# Fitting a helical minibinder to a methyltransferase domain

A surface that mixes hydrophobic side chains with exposed backbone and charged groups poses a double problem: a binder must cover the greasy parts without stranding polar atoms away from water. The site here, on a methyltransferase domain protein from Bacillota, was of this kind and was built largely from loops. Nothing was measured experimentally; both the structures and the binding effects were computed.

Target sequence: MIVNKISYKENAKILDIGVGSASLITKLAKSFTKASLVGIDYWGNDWEYSKQICETNAKYEGVADRIEFTQASASELPFSENEFDIVVSCLTFHEVKDEADKIKVLKEALRVLKKDGEFVFLDLFLDEKIFGKNDEFFNRISSLGISEIKVEKLEYIIKLTPILLHKKVLGNAMVIYGKK

Starting minibinder, 63 residues: MTEKERKEAVEKFEEELSKFAKDEESDKDRYKEIMEALPKVMKDPELREEYEEVFDLLEKLFR

Predicted structure:
């Protein structure tokens, strides 16, 4: 579903913010066979072990030679502005604890994205306790210097059962994607 | 898995999600119960096909 929102194909440099155990980033590497990829996560107290799990999973999937994993906070990325062709994130922004204003986290993700670069963010963006009132949130996003932006509720992309649609589960999930 | 075992696995998974949805405070113990139930659903090929699109999302959500 995130992979399907990306049109850029050749020799892309891809950043995955919040890789977890590397499920999405390995799918990206398989879909974009000429891409180089960087995955970051905070991972918490046992981050070296969590990083090793990501490296093991990438090796198992046959894509480890194109992926670099780095421990970092999503609120302060250790990369230059305009460094990546594609920036993705899945269910990470809502959990960033060291920055209360989640728009700043989104702005940091966009900072490292090249001009005309593509982004795809899946998160609980409809959760007003986390991201603020929906109309205010989307107005703030539209003012971040994005040239193309599309928004889709997750329930319009994949079929969700009633319990999965609960707001505490996936009912607040939305995909925001486009170009810088 | 038998049809009865599939039904029981799905019912347990949905029960744990329902408990989580009703809980006013999220905690790590509730995530553990959900993450114990979800793999049992995913063991069955037919259920795995049905839940495949959301599996990675739930794993991240309840990690």
């Amino acid at each position: 579903m995130i992979v399907n929102k990306i049109s850029y194909k050749e020799n892309a440099k891809i950043l995955d913010i919040g890789v977890g155990s590397a499920s999405l980033i390995t799918k990206l590497a398989k879909s974009f066979t000429k891409a180089s990829l960087v995955g970051i996560d905070y991972w918490g107290n046992d981050w070296e072990y969590s990083k090793q799990i990501c490296e093991t999973n990438a090796k198992y999937e046959g894509v480890a030679d194109r992926i670099e994993f780095t421990q970092a906070s999503a609120s302060e990325l250790p990369f230059s502005e305009n460094e990546f062709d594609i920036v993705v994130s899945c269910l990470t922004f809502h959990e960033v604890k060291d920055e209360a204003d989640k728009i700043k986290v989104l702005k940091e993700a966009l900072r490292v994205l090249k001009k005309d670069g593509e982004f795809v963010f899946l998160d609980l963006f409809l959760d007003e306790k986390i991201f603020g009132k929906n109309d205010e949130f989307f107005n703030r996003i539209s003012s971040l210097g994005i040239s193309e932006i599309k928004v889709e509720k997750l329930e319009y992309i994949i079929k969700l059962t009633p319990i999965l649609l609960h707001k505490k589960v996936l009912g607040n999930a939305m995909v925001i994607y486009g170009k810088k | 898995m038998t049809e009865k075992e599939r039904k029981e696995a799905v019912e347990k998974f949905e029960e744990e999600l329902s408990k989580f949805a009703k809980d006013e405070e999220s905690d790590k113990d509730r995530y553990k119960e959900i993450m114990e139930a979800l793999p049992k659903v995913m063991k069955d090929p037919e259920l795995r096909e049905e839940y495949e699109e959301v599996f990675d999302l739930l794993e991240k959500l309840f990690r």

## Helix 1, its loop and the helix 3 contact with target Val169

The first design changed binder Glu24 to Pro, and the predicted call was worse. In the loop after helix 1, Glu24 had only grazed target Lys168. Proline packed against that lysine, but the backbone hydrogen bonds to it from binder Phe20 and Asp23 disappeared. The rigid ring may have bent the loop out of register.

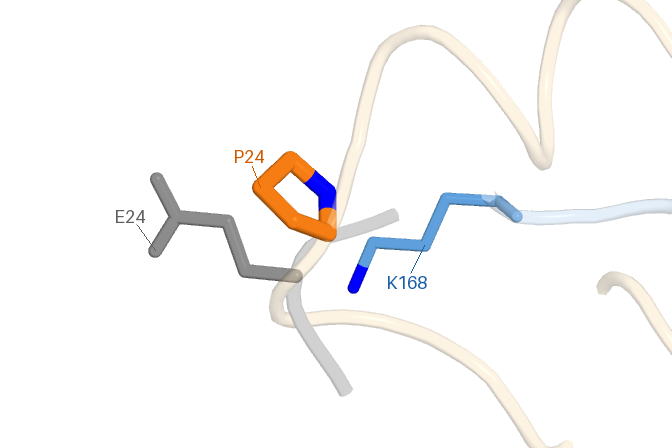
Glu24 to Pro beside target Lys168, with the old side chain gray, the new one orange and the target's residues blue. Throughout, dashed lines are the polar contacts of just the one model drawn; the description keeps to bonds found in a majority of the models.

With Leu61 to Gly, the binder was predicted to bind far more weakly than the running best, still the starting design. Leu61, on helix 3, had rested on target Val169, and the variant could not be placed reliably. Glycine probably cost both hydrophobic cover and helix stability.

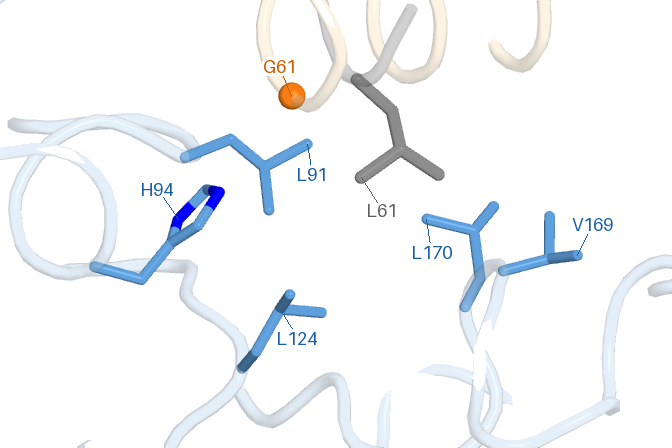
Leu61 to Gly, with target Leu91, His94, Leu124, Val169 and Leu170.

The computed consequence of Ser18 to Gly was weakened binding. Either residue on helix 1 merely brushed target Ile163, so contacts did not explain the loss. A more flexible helix was a plausible cause.

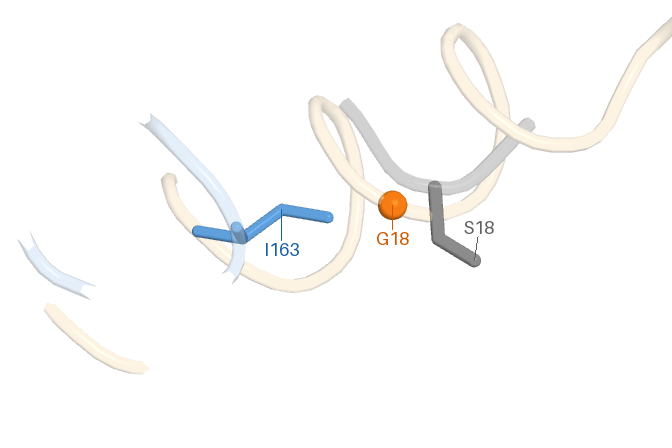
Ser18 to Gly near target Ile163.

For Leu17 to His, the prediction was far worse. On helix 1, Leu17 had lain against target Ile163 and Val169, and no dependable binding arrangement emerged with histidine. A polar, flat ring presumably suited these aliphatic neighbours poorly.

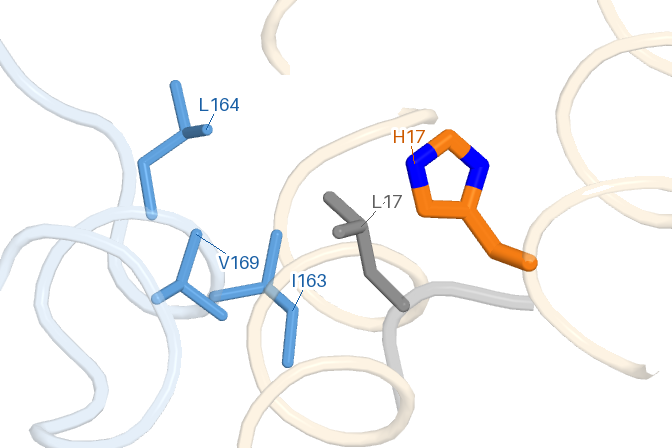
Leu17 to His laid onto the earlier design's pose, with target Ile163, Leu164 and Val169.

Changing Ala21 to Glu gave a binder expected to bind much more weakly than the running best. The helix 1 alanine had packed against target His166, whereas the variant's placement was uncertain. Glutamate's length, or the cost of partly burying its charge, may have been responsible.

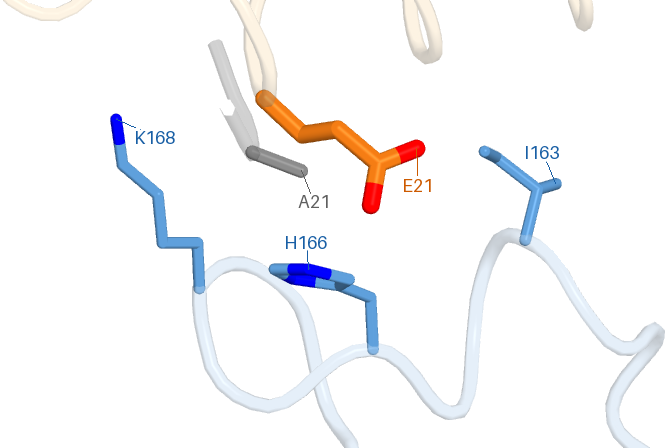
Ala21 to Glu, with target Ile163, His166 and Lys168.

## Helix 3, the C-terminus and the neighbouring face of helix 1

Together, Ala21 to Val, Ser26 to Asp and Lys60 to Gln strengthened predicted binding, and this design became the running best. Val21 kept the contact with target His166 and also reached Ile163, as might suit a compact hydrophobic group. Binder loop position 26 had no lasting contact before or after.

On helix 3, Gln60 preserved lysine's hydrogen bonds to the backbone of target Gly18 and Cys90, and its packing against Cys90 and Leu91, without carrying a charge. Binder Leu61 now touched target Leu91, while binder Arg63 gained hydrogen bonds to the target's Leu91 backbone and Thr92. No single substitution could be given the credit.

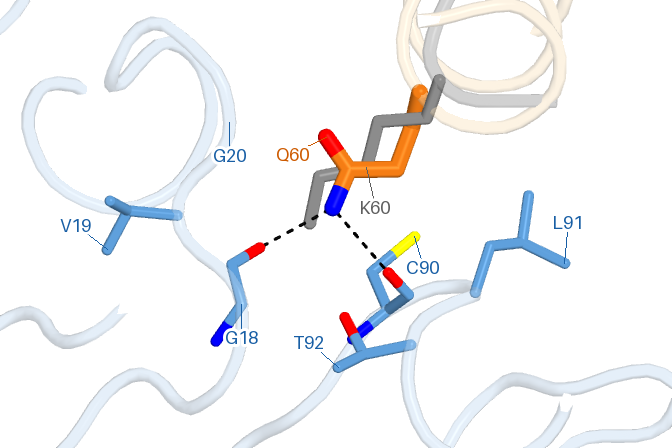
Lys60 to Gln, with target Gly18, Val19, Gly20, Cys90, Leu91 and Thr92.

For Leu58 to Val, the computed call was no real difference, and leucine stayed. It had packed from helix 3 against target Leu164 and Leu170, whereas the shorter valine only skimmed Leu164. Other contacts may have compensated: binder Leu61 reached target Leu170, and binder Glu52 and Arg63 formed salt bridges with target Lys27 and Asp41, respectively.

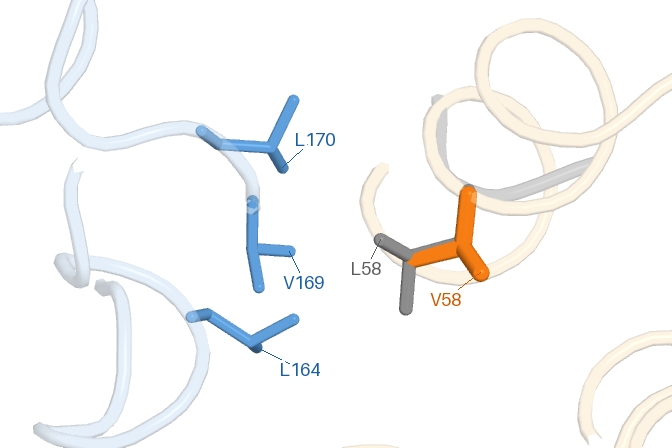
Leu58 to Val, with target Leu164, Val169 and Leu170.

The Arg63 to Ile design was predicted to bind more weakly than the running best. The terminal arginine had hydrogen-bonded to the target's Leu91 backbone and Thr92 and formed a salt bridge with its Glu95. Isoleucine could make none of these bonds and found no steady packing in exchange, which probably explained the loss.

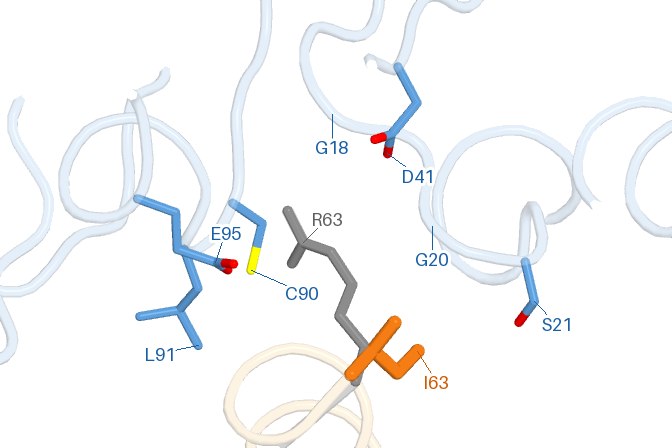
Arg63 to Ile, with target Gly20, Ser21, Asp41, Leu91 and Glu95.

Gln60 to Met roughly preserved modelled binding and was not adopted. Methionine retained the packing against target Cys90 and Leu91 but gave up the bonds to the target backbone, while binder Glu52 paired with target Lys27. Easier burial of a nonpolar side chain may have offset the missing bonds.

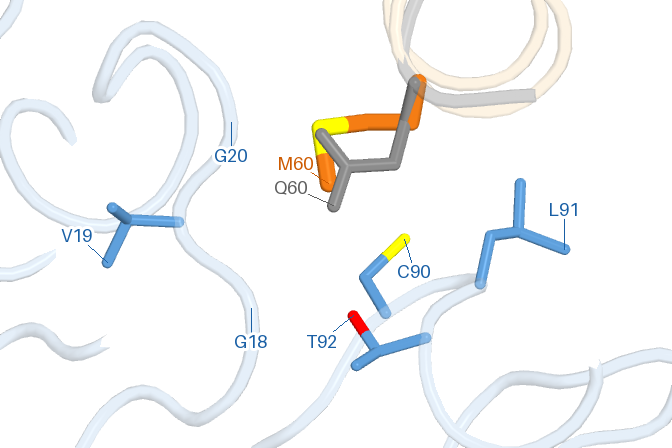
Gln60 to Met, with target Gly18, Cys90 and Leu91.

Phe20 to Asn was predicted to be far worse. This helix 1 phenylalanine had covered target Lys168 and Val169, with its backbone hydrogen-bonded to Lys168. Asparagine held no persistent contact, although binder Val21 now touched the lysine. The ring apparently provided packing and also helped position the backbone.

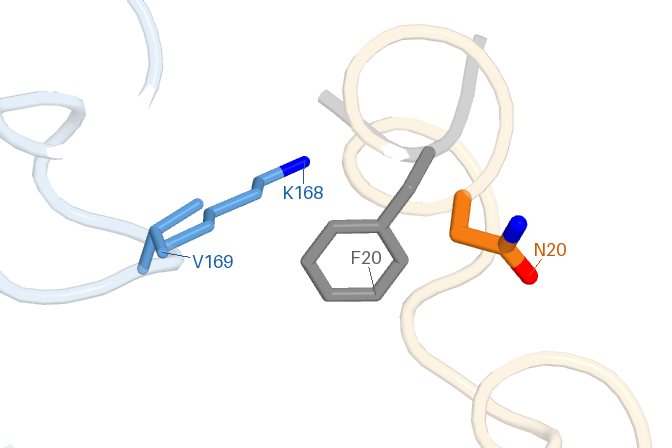
Phe20 to Asn, with target Lys168 and Val169.

With Arg63 to Met, the binder was expected to bind about as strongly as the running best, which kept its arginine. Methionine lost the polar bonds to target Leu91, Thr92 and Glu95 but settled against target Gly20 and Ser21. Its flexible chain seemed to find compensation that branched isoleucine had not.

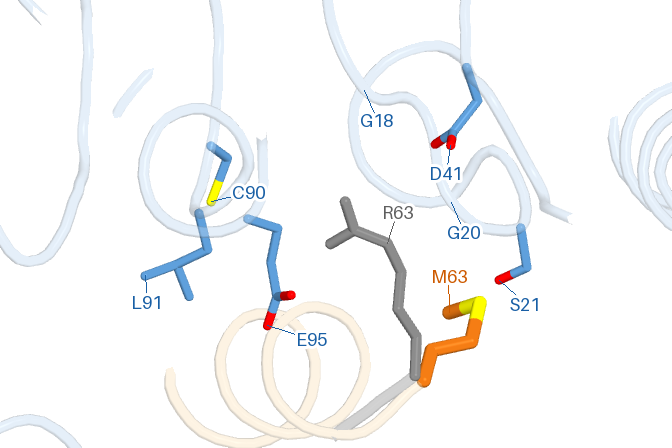
Arg63 to Met, with target Gly20, Ser21, Leu91 and Glu95.

The predicted consequence of Phe13 to Ile, Leu17 to Asn and Glu53 to Tyr was greatly weakened binding, with no trustworthy placement. Previously, Phe13 on helix 1 had made no steady contact, Leu17 had covered target Ile163 and Val169, and Glu53 on helix 3 had leaned on target Ile158. A polar residue at 17 was the natural suspect after the histidine result, but the effects could not be separated.

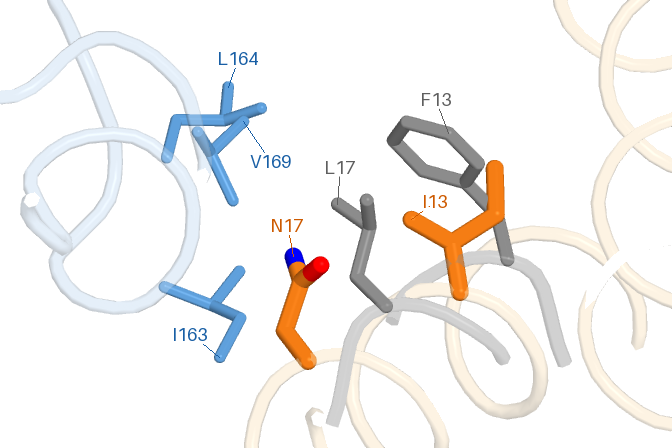
Leu17 to Asn and Phe13 to Ile laid onto the earlier design's pose, with target Ile163, Leu164 and Val169.

For Val54 to Ser, Leu61 to Phe and Arg63 to Gly, the prediction was about the same, and none was carried forward. Position 54 on helix 3 still only grazed target Ile158, Leu160 and Leu164. Phe61 maintained leucine's packing against target Leu91 and Val169, suggesting room for a larger hydrophobe, while Gly63 lost arginine's bonds. Binder Glu50 and Tyr51 reached target Thr161, and Tyr51 also met Leu164, but binder Leu57 and Leu58 left target Leu170. Gains and losses may have cancelled.

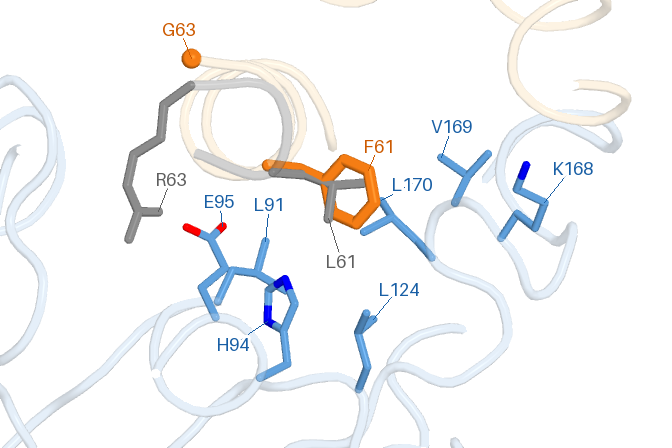
Leu61 to Phe and Arg63 to Gly, with target Leu91, Glu95, Val169 and Leu170.

## The flank of helix 3 and the supporting helix 2

The Glu53 to Asp design was predicted to bind more strongly than the running best and replaced it. The shorter acid gave up packing against target Ile158 and just brushed target Met1, while binder Glu52 formed a salt bridge with target Lys27. That bridge had also appeared in designs that brought no improvement, so contacts did not fully account for the gain.

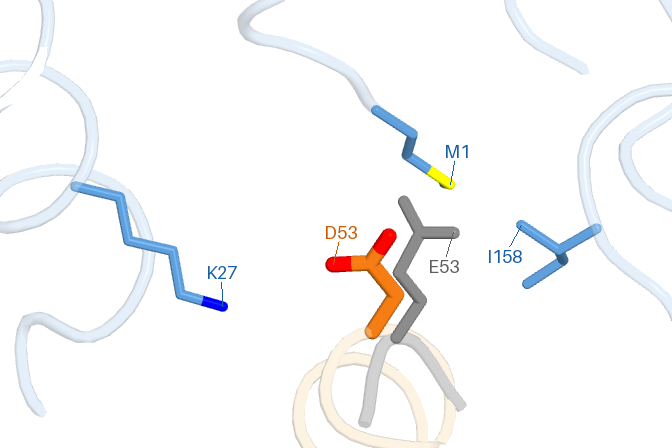
Glu53 to Asp, with target Met1, Lys27 and Ile158.

Val41 to Ala strengthened computed binding and was carried forward. Neither residue on helix 2 made steady contact with the target. Binder Glu50 and Tyr51 gained packing against target Thr161 and Leu164, respectively. Meanwhile the Glu52 bridge disappeared, binder Leu57 left target Leu170, and binder Gln60 stopped packing against target Cys90. The smaller side chain may have acted indirectly, letting helix 3 settle differently.

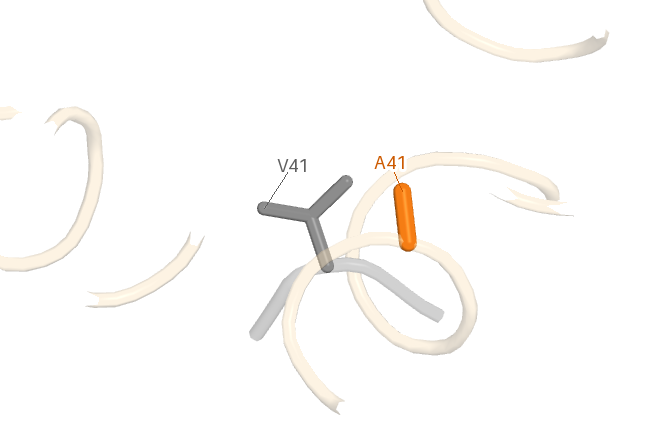
Val41 to Ala, with no target residue close enough to be drawn.

## Around target Lys168

For Phe20 to Tyr, Glu24 to Pro and Glu46 to Val, the predicted call was far worse. Tyr20 kept phenylalanine's contacts and added a hydrogen bond to the backbone of target Lys168. Loop position 24 and helix 3 position 46 had no steady contact before or after. Binder Glu14 engaged target Thr161 and Ile163 and the Glu52 bridge returned, but binder Glu50 and Tyr51 lost their packing. These changes hardly explained so large a drop. Pro24 had been unfavourable alone and may have contributed again.

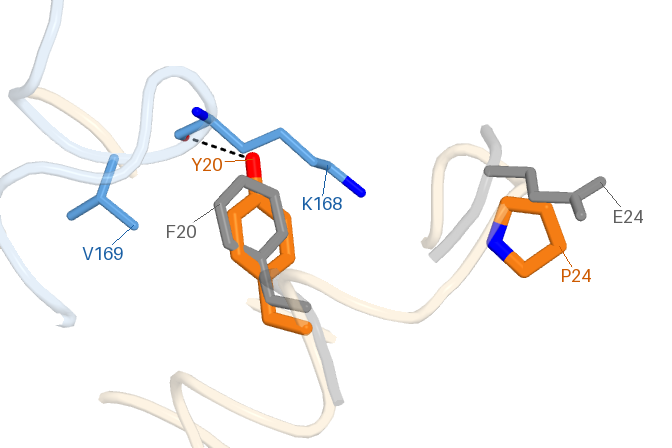
Phe20 to Tyr and Glu24 to Pro, with target Lys168 and Val169.

## The interface as a whole

The best design carried Ala21 to Val, Ser26 to Asp, Val41 to Ala, Glu53 to Asp and Lys60 to Gln. It was predicted to bind far better than the start, with a confidently modelled interface.

Final sequence: MTEKERKEAVEKFEEELSKFVKDEEDDKDRYKEIMEALPKAMKDPELREEYEDVFDLLEQLFR

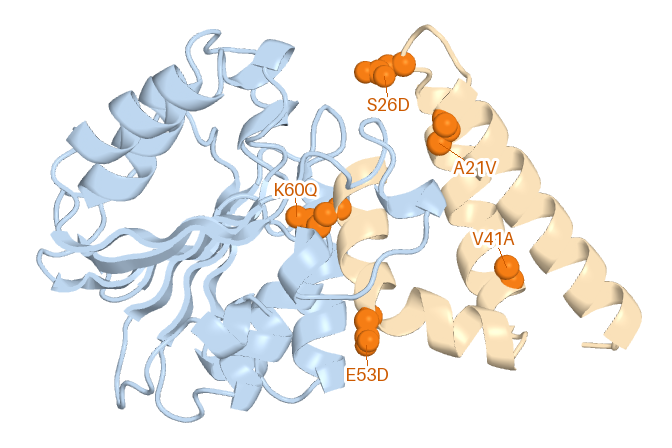
The final complex, with the target pale blue, the binder pale orange and side chains that differ from the start as orange spheres.

The predictions favoured hydrophobic faces on binder helices 1 and 3. On helix 1, that meant aliphatic Leu17, aromatic Phe20 and a compact residue at 21, facing target Ile163, His166, Lys168 and Val169. On helix 3, Leu57 covered target Met1, Leu91, Leu122 and Leu154, while binder Tyr51, Val54 and Leu58 gathered around target Leu164. Position 61 appeared to need a bulky hydrophobe against target Val169.

Polar contacts completed the interface: binder Asp56 with target Ser23 and Lys27, and the binder backbone at 20 and 23 with target Lys168. Binder Gln60 and Arg63 added hydrogen bonds, though methionine served about as well at either position. The predictions argued against polar replacements at 17, asparagine at 20, glutamate at 21, glycine at 18 or 61, proline at 24 and isoleucine at 63.